# Changes to a helical minibinder against a Williamsia DUF2505 protein

The starting design was a 65-residue minibinder whose two helices lay against a DUF2505 domain-containing protein from Williamsia.

Target sequence: MASEISHIEPYPCSMERLYATLTDERYWRDRVATMAGGGGELISCAADKSGFRAVVRQPIPATSIPAALTRFVPSRVNVEYTESWLPRETARAAGTFVSTVISMPASIDARVELRAVGPDRCDMHFEGTVTASVPVVGAMVEKMMMAQTAEGFRIEREFTLDWLARPRV

Starting binder: MSKKKKERQEAYESQLEALDEAIEKAAEIYKKNKDDEEAVKKAISLLFVLKRFVYQLFDHLLRRR

Predicted complex (target, then binder):
């Protein structure tokens, strides 16, 4: 079972500046150290003439669980995601986003694209598939994953703009 | 609280309500359907993972100035 997601996040900066930020190792180190309360790990982060790739492992903090259900919910849950970008073009850049909940049948597989809208504006497009292969509630889980993913891109935008506003050196 | 922040908080609260309802539903099915035990356990586990994500969204929203 799978659901399709389509999301657009506008940025008040040039596509070139956003691409340079999203392919910058310093940005990824700061992002992983800051977002989601910290605790994430930048497994790899590499750029070459074929593009850019970052792999992140993000632990999900524990929540309280009813006593009757505690033996069925793992104490440690990690999400692993990979974001990649091809070399940018003049007015666009293409990439991918793949995410999975480790040891669970839930994943996201998407294309990401930056599109210049003007000299100081661009849009980030996210188009893909959300999958939760579980009985009874799979469609509801997928809908929730779609909503949480869209909110995640809003939060990423907020962090990225704050990061760009920081003084350097 | 700004209007946008209140709307985001209300959306997160709505997600928590839906997740709690889905957890109750899956738990009842788990009790009644022994043939699908492992699949239903994974469904319950995944619902709790989504609940953890909503709490992260709340934490982020409340930290913003």
């Amino acid at each position: 079972m799978a659901s399709e997601i389509s999301h657009i996040e506008p940025y008040p900066c040039s596509m070139e500046r956003l691409y340079a930020t999203l392919t910058d190792e310093r940005y990824w180190r700061d992002r992983v150290a800051t977002m989601a309360g910290g605790g994430g790990e930048l497994i790899s982060c590499a750029a070459d003439k074929s593009g850019f790739r970052a792999v992140v492992r993000q632990p999900i903090p524990a929540t309280s669980i009813p006593a009757a259900l505690t033996r069925f919910v793992p104490s440690r849950v990690n999400v692993e995601y990979t974001e990649s970008w091809l070399p940018r073009e003049t007015a666009r850049a293409a990439g991918t986003f793949v995410s999975t909940v480790i040891s669970m049948p839930a994943s996201i597989d998407a294309r990401v694209e930056l599109r210049a809208v003007g000299p100081d504006r661009c849009d980030m497009h996210f188009e893909g598939t959300v999958t939760a292969s579980v009985p009874v509630v799979g469609a509801m889980v997928e809908k929730m994953m779609m909503a949480q993913t869209a909110e995640g891109f809003r939060i990423e935008r907020e962090f990225t703009l704050d990061w760009l506003a920081r003084p350097r050196v | 609280m700004s209007k946008k922040k209140k709307e985001r908080q209300e959306a997160y609260e709505s997600q928590l309500e839906a997740l709690d309802e889905a957890i109750e539903k899956a738990a009842e099915i788990y009790k009644k359907n022994k043939d699908d035990e492992e699949a239903v356990k994974k469904a319950i586990s995944l619902l709790f993972v989504l609940k953890r994500f909503v709490y992260q969204l709340f934490d982020h929203l409340l930290r913003r100035r």

Helix 2 supplied most of the interface, setting L46, L47, F48, V49 and L50 against hydrophobic target loops and a methionine-rich helix. Further along that target helix, the binder's R8, Y12, H60 and R64 met the acidic E151 and E158. All structures here, and every gain, loss or tie, were computed rather than measured.

## R64Q

Predicted affinity held level. The binder's R64, just past helix 2, had formed a salt bridge with target E158, and glutamine substituted a hydrogen bond. The charge seemed dispensable, but the starting design remained the incumbent.

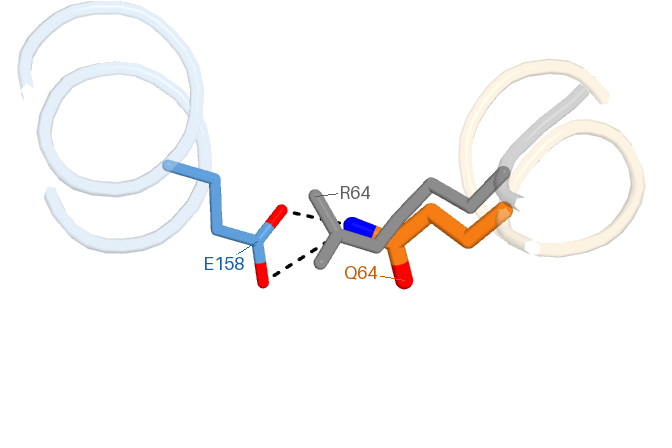
R64Q beside target E158, with the old side chain gray, the new one orange and target residues blue. The close-ups each come from a single predicted structure, whose polar contacts are dashed; the text follows the consensus of the predictions, so the two can differ.

## Y12R

This mutant came out far behind in the prediction. Y12, on helix 1, had rested against target E151 and hydrogen-bonded to it. Arginine might seem a natural partner for glutamate, but the mutant could not be placed reliably, leaving the cause uncertain.

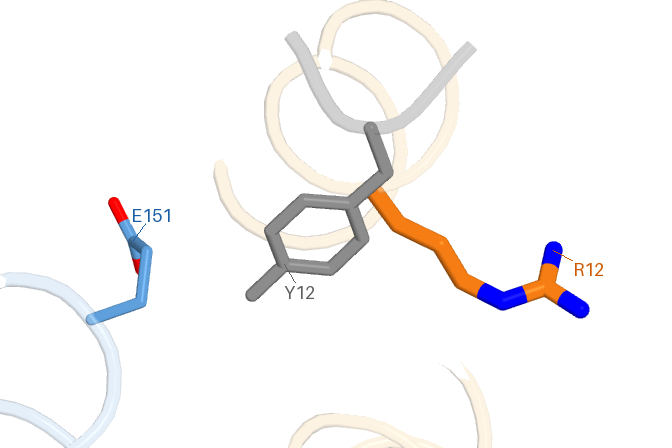
Y12R with target E151.

## Q15E/V40L

The prediction hardly moved. On helix 1, E15 kept glutamine's contact with target M144 but lost its hydrogen bond to Q148. On helix 2, leucine settled against target P135, which valine had only grazed. A small loss and gain may have cancelled.

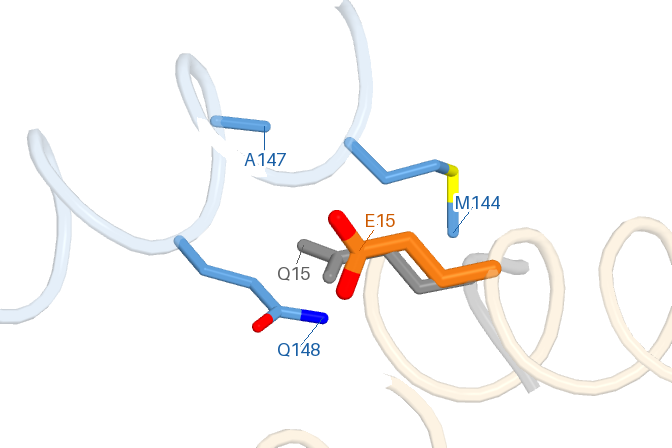
Q15E with target M144, A147 and Q148.

## L50I/R64Y

Predicted affinity fell. I50 still touched target V141 and M144 and added M145, but its backbone no longer hydrogen-bonded to Q148, and neither did binder Q15. Y64 lay against target E158 without a salt bridge. Since R64Q had given up that charge harmlessly, the lost hydrogen bonds were plausible culprits, though neither change was isolated.

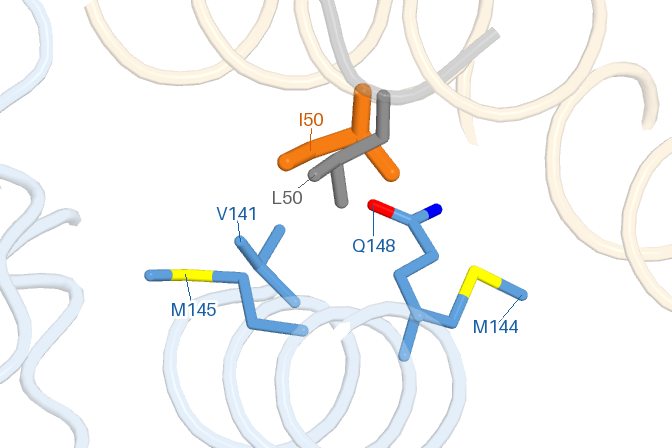
L50I among target V141, M144, M145 and Q148.

## N33G

This mutant came out ahead in the prediction and became the incumbent. Neither residue at this position, in the loop between the binder's helices, made lasting contact with the target. Glycine may have eased the turn, and binder K42 newly reached target P105, but any benefit was apparently indirect.

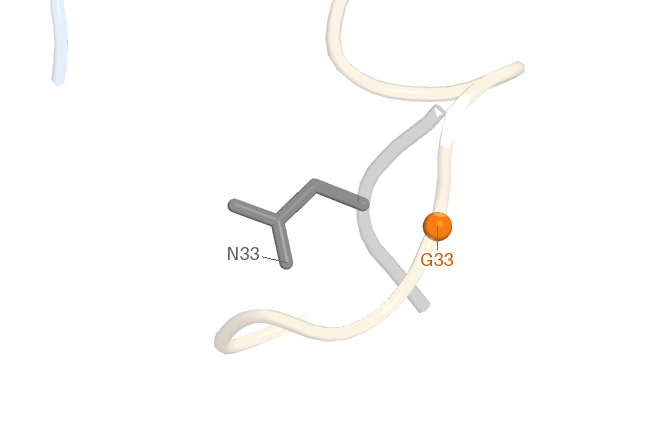
N33G, with no target residue near enough to draw.

## R8M/V54K

Predicted affinity dropped sharply. R8, on helix 1, had formed salt bridges with target E151 and E158, whereas methionine engaged nothing. K54 replaced a helix 2 valine that had brushed target Q148, and paired with E151. Meanwhile binder Y12 lost E151 and Q15 left M144, suggesting that the new salt bridge could not compensate for a loosened helix 1.

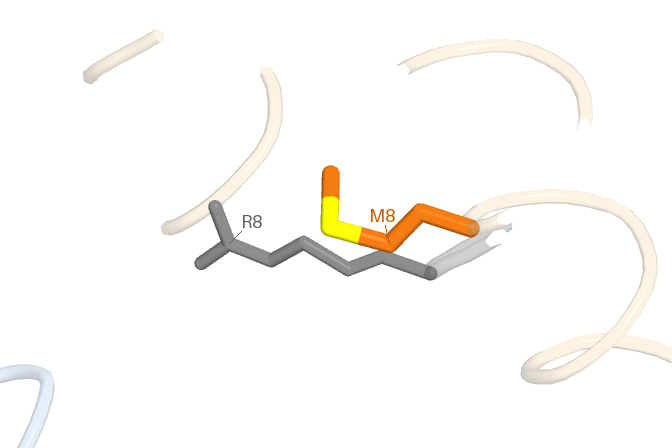
R8M, with the old binder laid onto the new pose and no target residue close enough to draw.

## Q15V/L50W

The prediction put this mutant far behind, with no dependable binding pose. Q15 and L50 had both touched target M144 and hydrogen-bonded to Q148, the leucine through its backbone. Valine lacks glutamine's polar tip, and tryptophan may have been too bulky, but the two effects could not be separated.

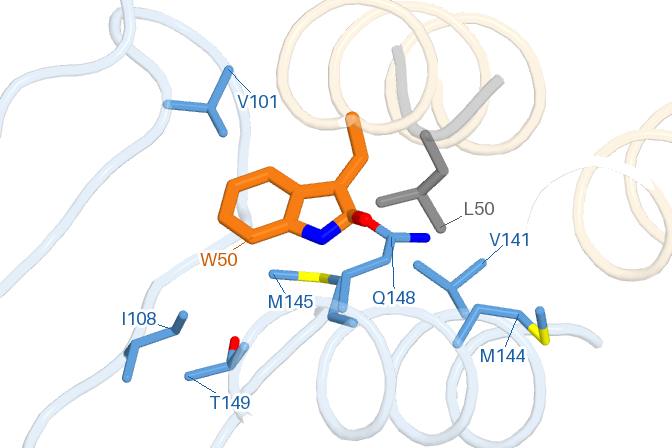
L50W with target V141, M144, M145 and Q148.

## R52Y

The result was a predicted tie, and the incumbent stayed. R52, on helix 2, had touched target I60 and A62 and hydrogen-bonded to the P74 backbone. Tyrosine instead lay against I60 and P61, apparently a fair exchange of a polar bond for ring contact.

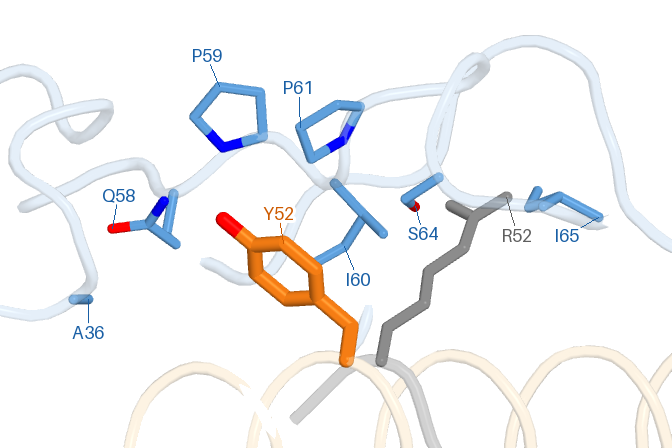
R52Y near target I60, P61, S64 and I65.

## K4R/R52A

Again, predicted affinity was essentially unchanged. K4, early in helix 1, had been clear of the target, while arginine approached the like-charged R154. A52 gave up the P74 hydrogen bond and only skimmed target I60 and P61, suggesting that the long arginine had contributed little overall.

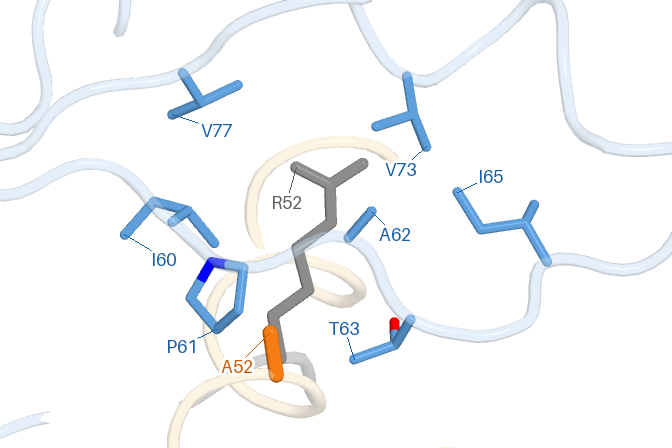
R52A near target I60, P61, A62 and T63.

## R8D/E21N

This mutant fell behind in the prediction. Aspartate removed R8's salt bridges and put a negative charge near target E151. Binder position 21 stayed off the interface with either residue, so the charge reversal was the likelier cause.

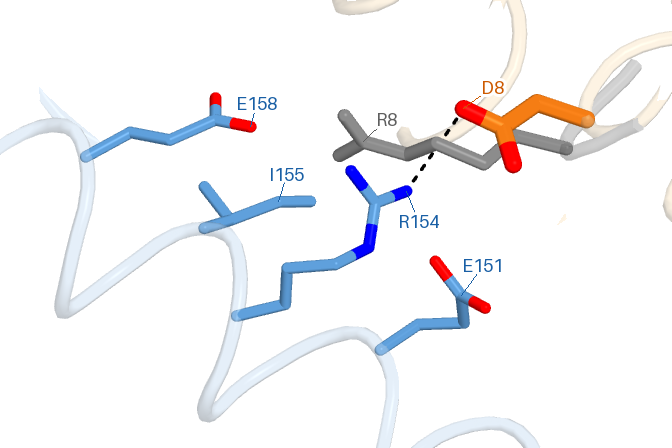
R8D with target E151, R154, I155 and E158.

## A26M/K42D

Predicted affinity rose, and both changes joined N33G in the incumbent. A26, on helix 1, had not reached the target, but methionine extended to V136 and V137. On helix 2, D42 touched target P105 as lysine had. The added hydrophobic contact was a plausible explanation, although neither change was tried alone.

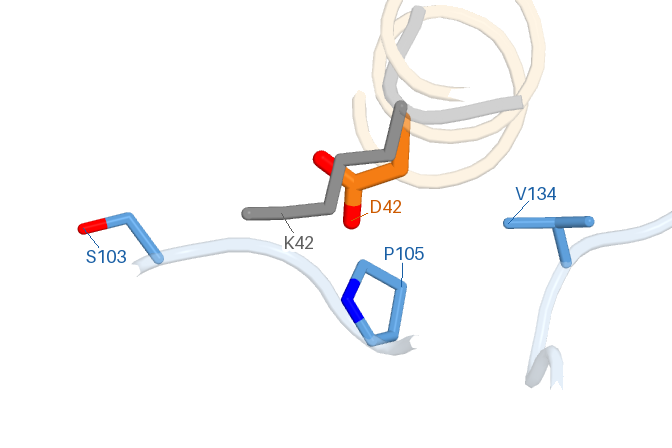
K42D with target S103, P105 and V134.

## R52Y/F53N

The pair came out ahead in the prediction and was carried forward. Y52 traded arginine's contacts, including the P74 hydrogen bond, for a seat against target I60, P61 and S64. Its neighbour F53 had touched target I60, V79 and Q148; asparagine kept only Q148, now with a hydrogen bond. R52Y alone had been neutral in an earlier background, so the gain may have come from N53 or from the combination.

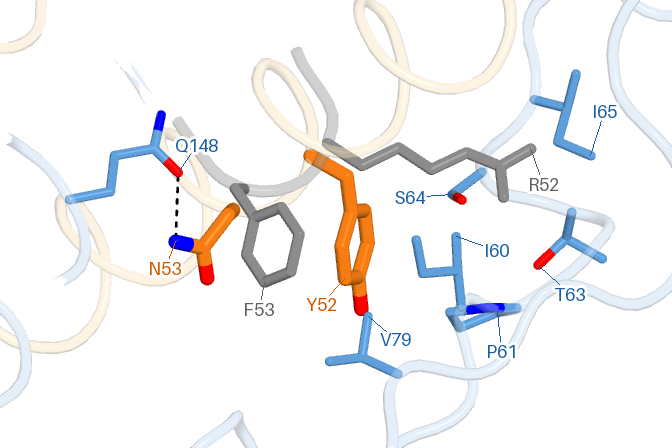
R52Y/F53N with target I60, P61, S64, V79 and Q148.

## A11T/L46I

This mutant drew level with the incumbent in the prediction. Binder position 11 remained out of contact. I46 kept target M104 and A106 and exchanged V101 and V134 for P105, so this hydrophobic patch seemed to accept either shape.

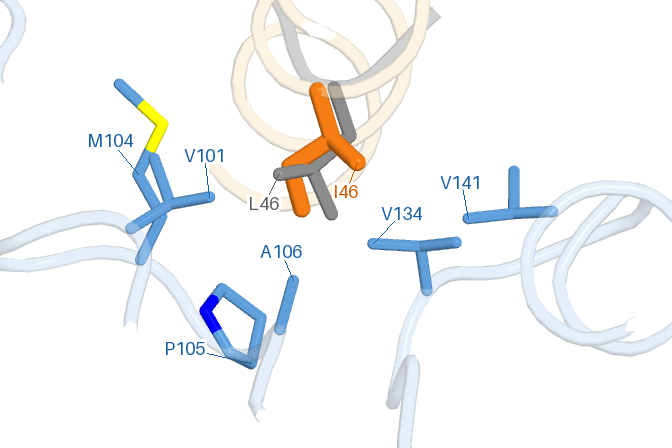
L46I among target V101, M104, P105, A106 and V134.

## Y30I/N53H

Predicted affinity fell steeply, and no trustworthy pose emerged. Y30, on helix 1, had leaned on target F72, and N53 had hydrogen-bonded to Q148. Losing the aromatic contact or disturbing that bond could have hurt. Size alone was a weak explanation at position 53, which had earlier accommodated phenylalanine.

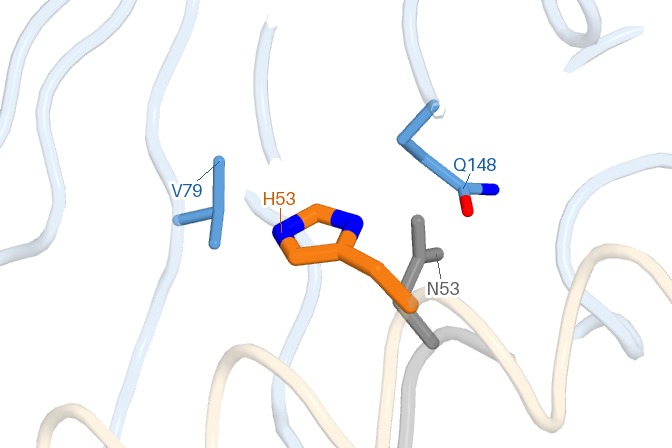
N53H with target V79 and Q148.

## K31D/S45T

The prediction showed no real difference, and neither change was kept. On helix 1, aspartate formed a salt bridge with target R71 where lysine had had no partner. On helix 2, threonine lost serine's hydrogen bond to the target's F72 backbone, while keeping M104 and adding P74.

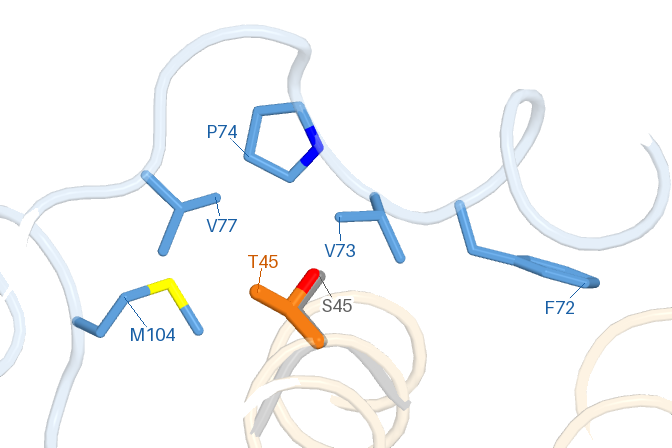
S45T with target F72, P74 and M104.

## K5Q/L57N

This mutant trailed the incumbent in the prediction. Binder position 5 was off the interface before and after. L57, on helix 2, had lain against target E151, whereas asparagine touched I155 and hydrogen-bonded to Q148. Binder L50 lost its own bond to Q148, so N57 may have disrupted an existing arrangement.

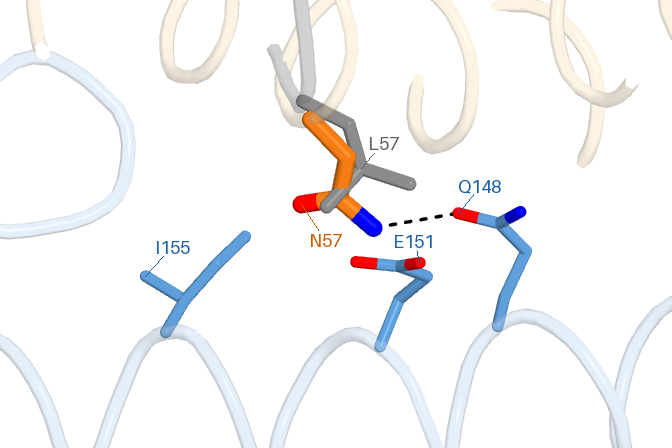
L57N with target Q148, E151 and I155.

## K31D

On its own, this change left predicted affinity flat and was not adopted. The salt bridge to target R71 formed again, perhaps earning little because water competes for exposed charges. That suggested S45T had been roughly neutral too.

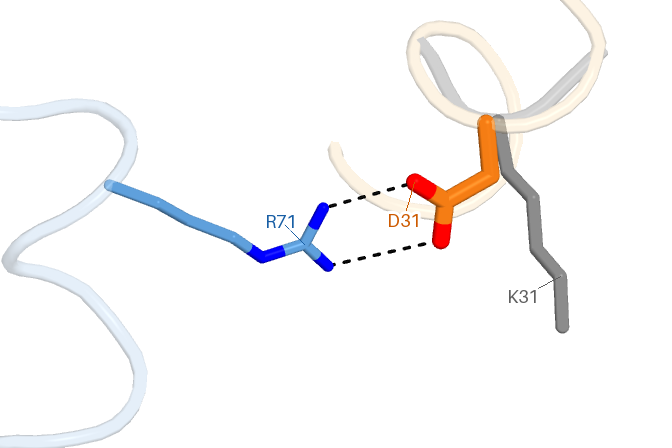
K31D with target R71.

## What the target wants from a binder

The best design carried A26M/N33G/K42D/R52Y/F53N and came out far ahead of the start in the prediction, with a confidently modelled interface.

Final binder: MSKKKKERQEAYESQLEALDEAIEKMAEIYKKGKDDEEAVKDAISLLFVLKYNVYQLFDHLLRRR

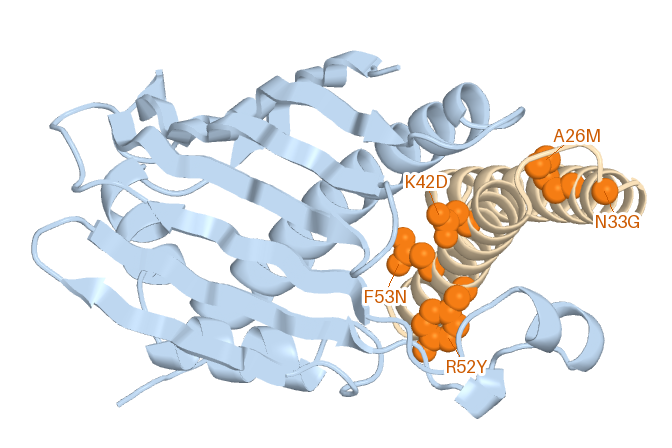
The final complex, with the target pale blue, the binder pale orange and the changed side chains as orange spheres.

The predictions favored a hydrophobic core at binder positions 46 to 50, spanning target I65, L69, V101, M104, V141 and M144. Designs did well with M26 reaching target V136 and V137, Y30 against F72, and glycine in the turn at 33. Target Q148 was best served by binder Q15, N53 and the L50 backbone, while R8, Y12 and L57 covered target E151.

Binder positions 46, 52 and 64 tolerated some variation, and an extra salt bridge from 31 brought no predicted gain. The predictions argued against replacing Y12 with arginine and, less certainly because the changes came in pairs, against removing R8's positive charge, altering L50, making L57 polar, or combining Y30I with N53H.